# A nanobody against a DUF4258 domain-containing protein

A tyrosine in a loop of the target, a DUF4258 domain-containing protein from Fibrobacteraceae, is the most distinctive residue of this site: side chains from all three complementarity-determining regions (CDRs) of the starting nanobody gather around it.

Target sequence, possibly one domain of the protein: MNIRISDHAKQHMASCSITEQEVRDLFDEKIPVVKAYQSKEYEDCIEILAEISGKYCKIVYSYITNTVTTAFKLRKNQWLKLTK

Starting nanobody: EVQLVESGGGLVQPGGSLRLSCAASGVTFRPLVMGWFRQAPGKGREFVATHFTLGSVSRTNYADSVKGRFTISRDNAGNSVYLQMNSLRAEDTAVYYCLFLFRSSGGFVDNDPYWGQGTQVTVSS

Here is the predicted structure of the unmutated complex.
Amino acid sequence: MNIRISDHAKQHMASCSITEQEVRDLFDEKIPVVKAYQSKEYEDCIEILAEISGKYCKIVYSYITNTVTTAFKLRKNQWLKLTK
Amino acid sequence: EVQLVESGGGLVQPGGSLRLSCAASGVTFRPLVMGWFRQAPGKGREFVATHFTLGSVSRTNYADSVKGRFTISRDNAGNSVYLQMNSLRAEDTAVYYCLFLFRSSGGFVDNDPYWGQGTQVTVSS
């Protein structure tokens, strides 16, 4: 699937060691999605939870612009609260 | 060419029901997102309901203002999405738009979502 990844998302991904290819693999169904839901914080976005290369990750995706707007690593306790 | 055709709008009394339909044609790709949005006169577009599918995860989501009254559903055989609207109120009066975002088949060209032209829902005595 062809998605856009914002410069903001790329910066956060780099700081968390999440690659652009790993995010594209998520949308190509090569990496399992654990949970996804409508964001309460970001308008017209879905928040996607996935474990990527041993990292607990949240990917924020705008379906209005077909853009990953941010992506970052979660702490284990944050992950457990969101995936319960 | 992808075309979206919305139907099912109309005039209804408070407490009534309507069922909106949106059919996508000219596409062979699976939807990632199907949704309903609405816009009342003089207001911005408002999220109503979405259906999201990625891998084995499938999720329906609703705006708080419509939870328990509206139900989004889809056609198993095709690219159709529905909005069952029950217990309608005056504040539900708006133009309702369907949205489809399709999964592209291996292309890496930027894609935008497809929007319907809108269907009017009017809730009035």

Numbering is sequential along each chain and follows no antibody scheme. All structures and outcomes here are computed, and none has been confirmed by experiment.

The tyrosine is target Y63, contacted by binder V33, F37, T50, L99 and L101. The binder's CDR2 also covers a hydrophobic surface formed by target F27, V33, A36, I46 and I48, while target R4, E29 and D44 take part in salt bridges. Each step makes one mutation in the template, meaning the best design so far, and is judged against it.

1. F102Y, in CDR3, is predicted to weaken binding. The phenylalanine only grazes target M1, and the tyrosine finds no stable partner. Nearby binder residues lose contacts with target M1, N2 and R4, which suggests that the added hydroxyl acts indirectly by shifting the loop. The starting design remains the template.

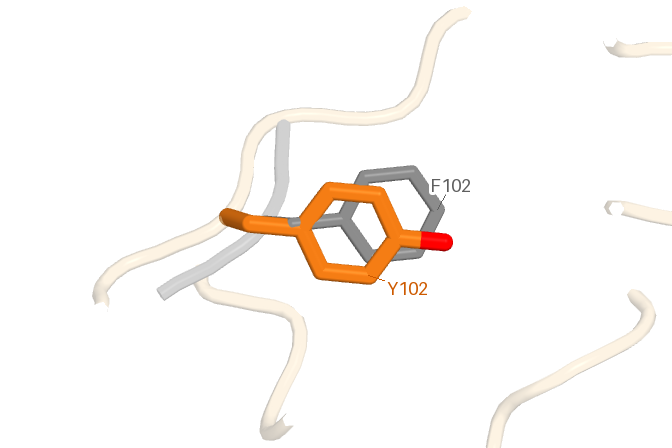
F102Y, with the old side chain in gray and the new in orange; target residues, blue in close-ups, are too distant to appear here. The close-ups each come from a single predicted structure, whose polar contacts are dashed; the text counts only contacts that most of the models share.

2. D110W, also in CDR3, is expected to hurt and is discarded. The aspartate forms a salt bridge with target R4, whereas the tryptophan merely brushes target M1 and N2. Binder L32 and V109 also lose contacts with those two residues, so the bulky ring seems to disturb its surroundings without finding a surface to cover.

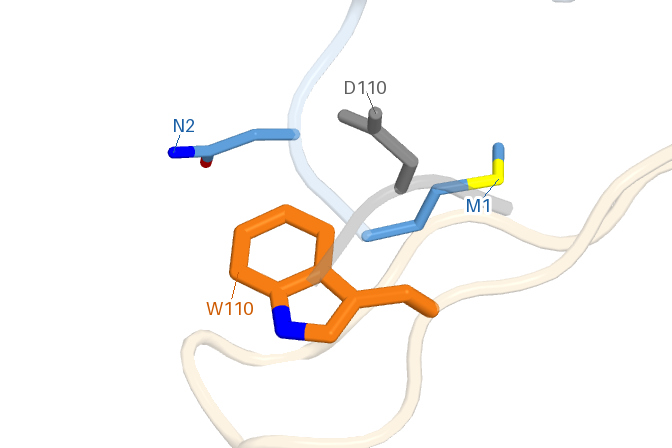
D110W beside target M1 and N2, with the old binder superimposed on the new pose.

3. The adjacent mutation N111D is predicted to be deleterious, and the asparagine stays. Faint contacts with target N2 and N66 become hydrogen bonds, and binder S104 gains a backbone bond to target M1. However, binder V109 loses its bond to N2, and D110 its salt bridge with target R4. New hydrogen bonds evidently need not repay the interactions they displace.

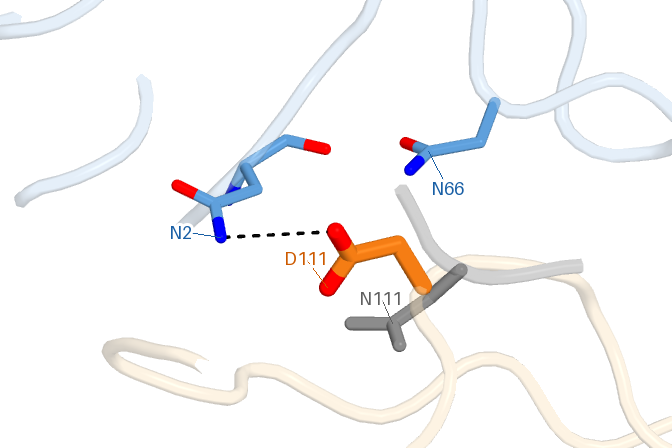
N111D with target N2 and N66.

4. In CDR2, G55P is predicted to diminish binding sharply and is dropped. The glycine backbone donates a hydrogen bond or accepts one through its carbonyl; here it bonds to target E29, while proline only rests against that residue. Binder T50, F52 and L54 lose packing on target Y63, I48 and F27, respectively, probably because the rigid ring reshapes the loop.

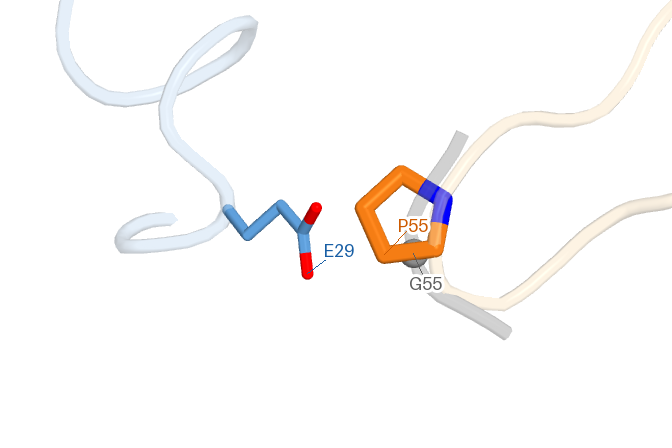
G55P with target E29.

5. F108D, in CDR3, is predicted to be neutral, leaving the template unchanged. A backbone hydrogen bond to target N2 fades to a marginal contact. Since a small acid can stand in for an aromatic ring, this side chain appears to contribute little.

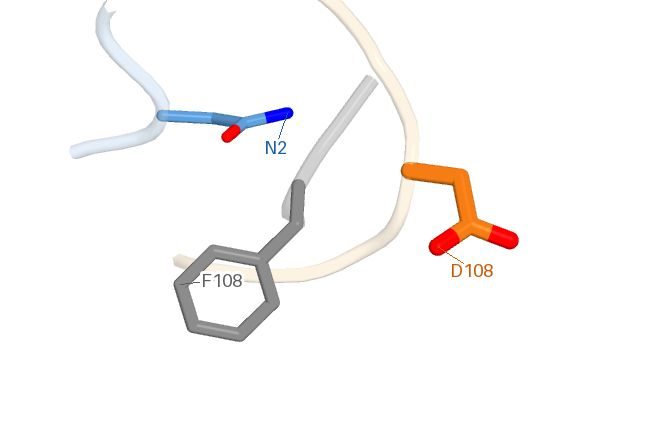
F108D near target N2, with the old binder overlaid on the new pose.

6. R59I, in CDR2, is predicted to strengthen binding. The arginine hydrogen-bonds to the backbone of target A36; the isoleucine instead lies against target A36, Y37 and I46, and binder L101 gains contact with target N66. A branched hydrocarbon plausibly suits this largely nonpolar strand surface better than a long, charged side chain. The mutation enters the template.

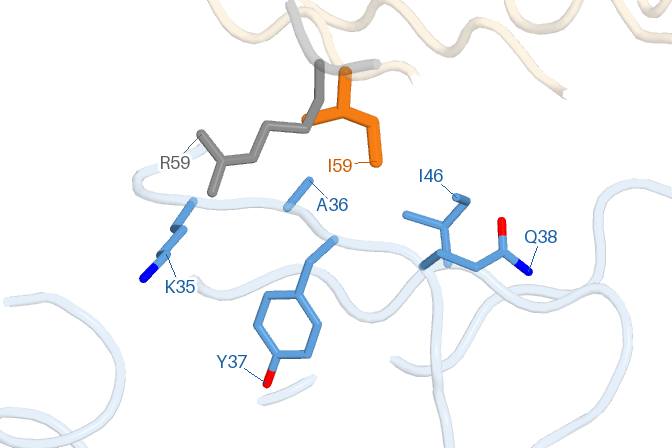
R59I among target K35, A36, Y37, Q38 and I46.

7. With F102Q in CDR3, the nanobody is expected to be a weaker binder, so phenylalanine is retained. Both side chains make only glancing contact with target M1, and the interface contacts do not explain the difference.

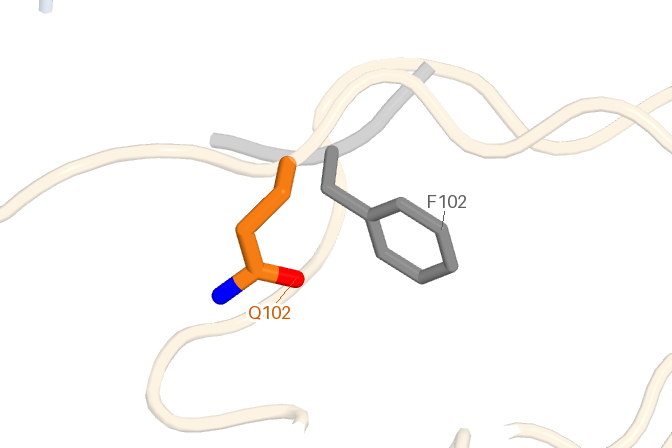
F102Q, with no target residue near enough to be drawn.

8. L54I, in CDR2, is predicted to diminish binding and is not kept. Leucine touches target F27, E29 and V33, while isoleucine keeps only F27 and V33. A salt bridge appears between framework R45 and target D44 but does not compensate. As the two side chains are isomers, shape is the likely cause: branching nearer the backbone may fit this surface less well.

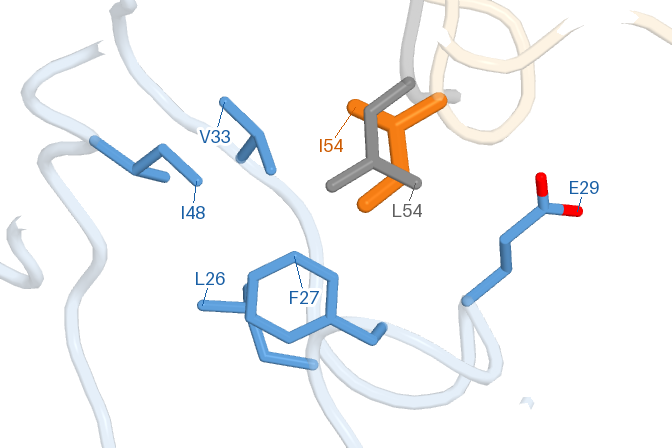
L54I with target L26, F27, E29, V33 and I48.

9. Next to it, G55K is expected to hurt. In this template the glycine scarcely meets target E29, whereas lysine both packs against it and hydrogen-bonds to it. Yet binder T50 loses its hydrogen bond to target Q38, and I59 its contact with target Y37. As with proline, contacts elsewhere in CDR2 suffer, suggesting that glycine lets the loop settle. Glycine stays.

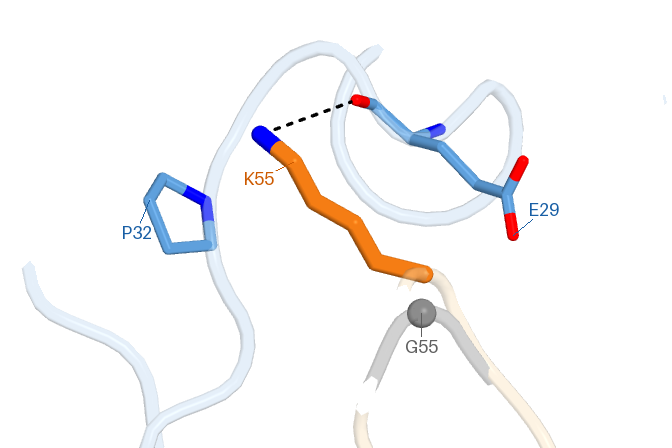
G55K with target E29 and P32.

10. D110S, in CDR3, is predicted to be beneficial and joins R59I in the template. By now the aspartate has no stable target contact, its earlier salt bridge being absent, and serine has none either, so contacts offer no explanation. Taken with the tryptophan result, the outcome may reflect a preference for a small, uncharged residue, although the templates differ.

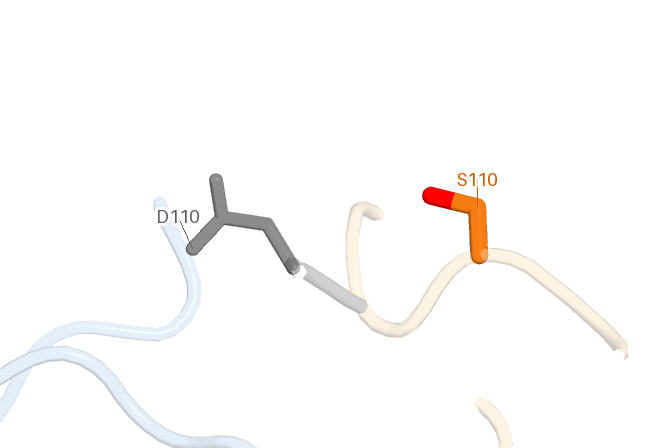
D110S, with the old binder superimposed on the new pose and no target residue in range.

11. F102Y, now made in the template carrying I59 and S110, is again predicted to weaken binding and is set aside. Either ring only skims target M1, and binder N111 gains contact with target N2. With both tyrosine and glutamine disfavored, the nonpolar phenylalanine may serve to support the conformation of CDR3.

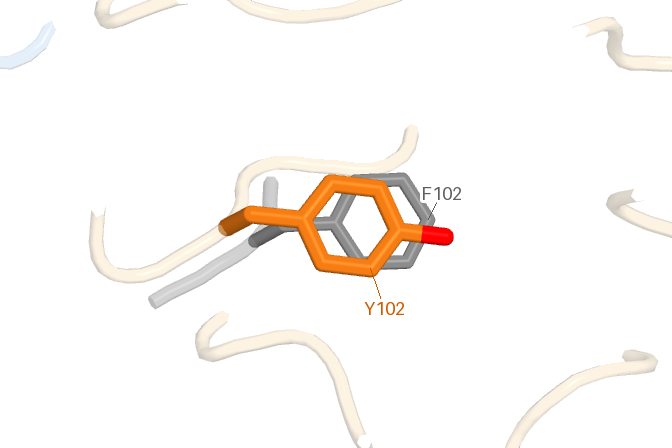
F102Y, with no target residue close enough to show.

12. D112S, further along CDR3, is predicted to be deleterious. The aspartate forms a salt bridge with target R4, which the uncharged serine hardly reaches. No other contact changes, making the lost charge pair the likeliest cause. The template keeps D112.

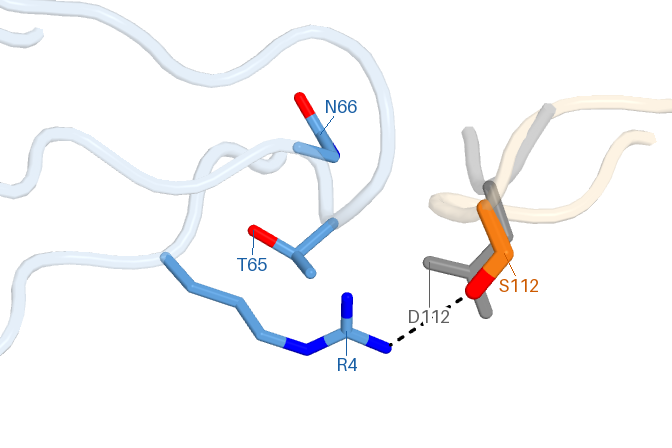
D112S with target R4, T65 and N66.

13. P113S yields what is expected to be a much weaker binder and is rejected. This CDR3 proline sits against target I64, whereas serine hydrogen-bonds to the backbone of target Y63 and I64. Binder L32 and R103 lose contact with target M1, and R103 also loses its bond to target F27. Proline probably supplies both nonpolar packing and a restraint on the loop, which the new polar bonds cannot replace.

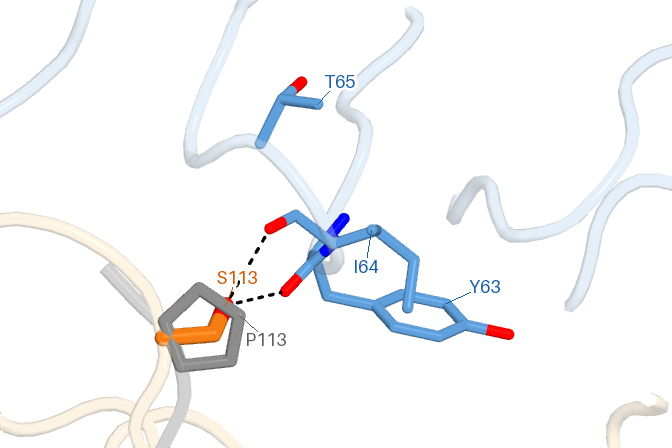
P113S with target Y63, I64 and T65.

14. V109Y, in CDR3, is predicted to diminish binding, and valine remains. Neither residue holds a steady contact with the target in this comparison. The only change, new packing of binder N111 against target N2, does not account for the result.

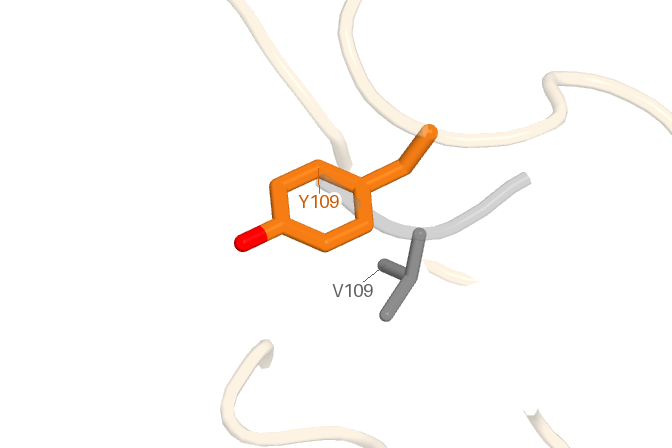
V109Y, with no target residue within drawing distance.

15. L101T, near the start of CDR3, is predicted to boost binding and is carried forward. Leucine contacts target M1, Y61, Y63 and N66; threonine keeps Y63 and N66 and hydrogen-bonds to Y61. Binder V57, L99 and N111 gain packing on target A36, Y63 and N2, respectively, although contacts with target M1 and a backbone bond to target E29 disappear. A smaller side chain bearing both a methyl and a hydroxyl seems well matched to the partly polar tyrosine pair.

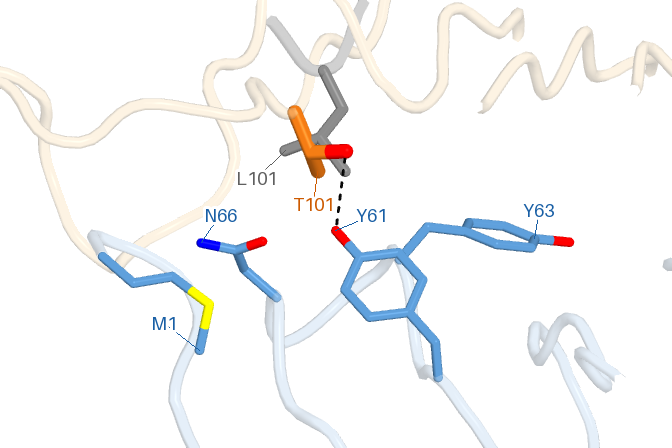
L101T with target M1, Y61, Y63 and N66.

16. In CDR1, R30H is predicted to be neutral and is not adopted. The arginine, which began in a salt bridge with target E29, now only brushes it, and histidine makes no lasting contact. Binder V57 loses its packing on target A36 at no evident cost. Position 30 appears peripheral in this template.

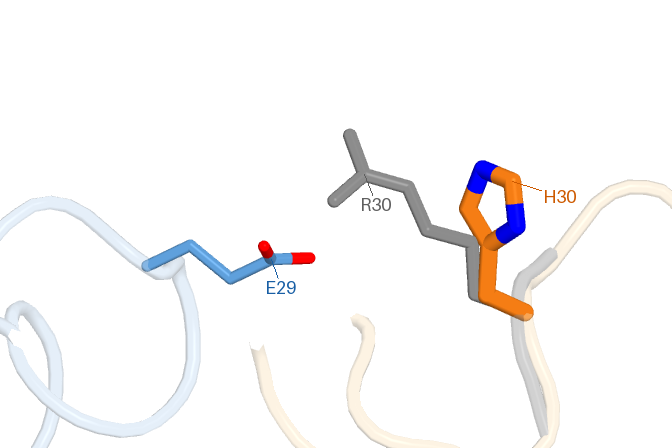
R30H with target E29.

The best design overall combines R59I, L101T and D110S. Its interface is modelled with confidence, and it is expected to be a much stronger binder than the starting nanobody.

Final sequence: EVQLVESGGGLVQPGGSLRLSCAASGVTFRPLVMGWFRQAPGKGREFVATHFTLGSVSITNYADSVKGRFTISRDNAGNSVYLQMNSLRAEDTAVYYCLFTFRSSGGFVSNDPYWGQGTQVTVSS

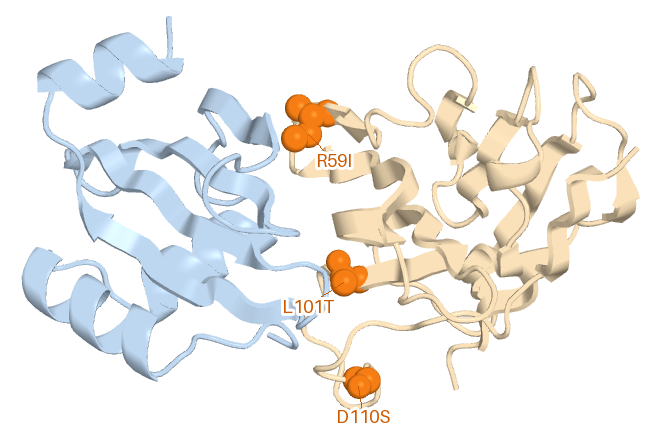
The final complex, with the target in pale blue, the binder in pale orange and the side chains from R59I, L101T and D110S as orange spheres.

The predictions favor a binder that covers the target's hydrophobic surface with well-fitted nonpolar side chains. In CDR2, F52, L54, V57 and I59 lie over target F27, V33, A36, Y37, I46 and I48, with isoleucine preferred to arginine at 59 and leucine to isoleucine at 54. Target Y63 stays enclosed by binder V33, F37, T50 and L99, none of which is varied here, and by position 101, where threonine adds a hydrogen bond to target Y61.

Elsewhere in CDR3, the predictions favor an acid at 112 facing target R4, proline at 113 against target I64, and a small, neutral residue at 110. Binder R103, also untested, keeps its salt bridge with target E29. Positions 30 and 108 each tolerate the one replacement tried.

The changes to avoid, on these predictions, are above all proline at binder position 55 and serine at 113, both of which probably alter loop shape. Lysine at 55, a more polar residue in place of F102, large aromatics at 109 or 110, and an acid at 111 are also disfavored. Extra hydrogen bonds appear to be worth having on this target only when the loops around them remain well seated.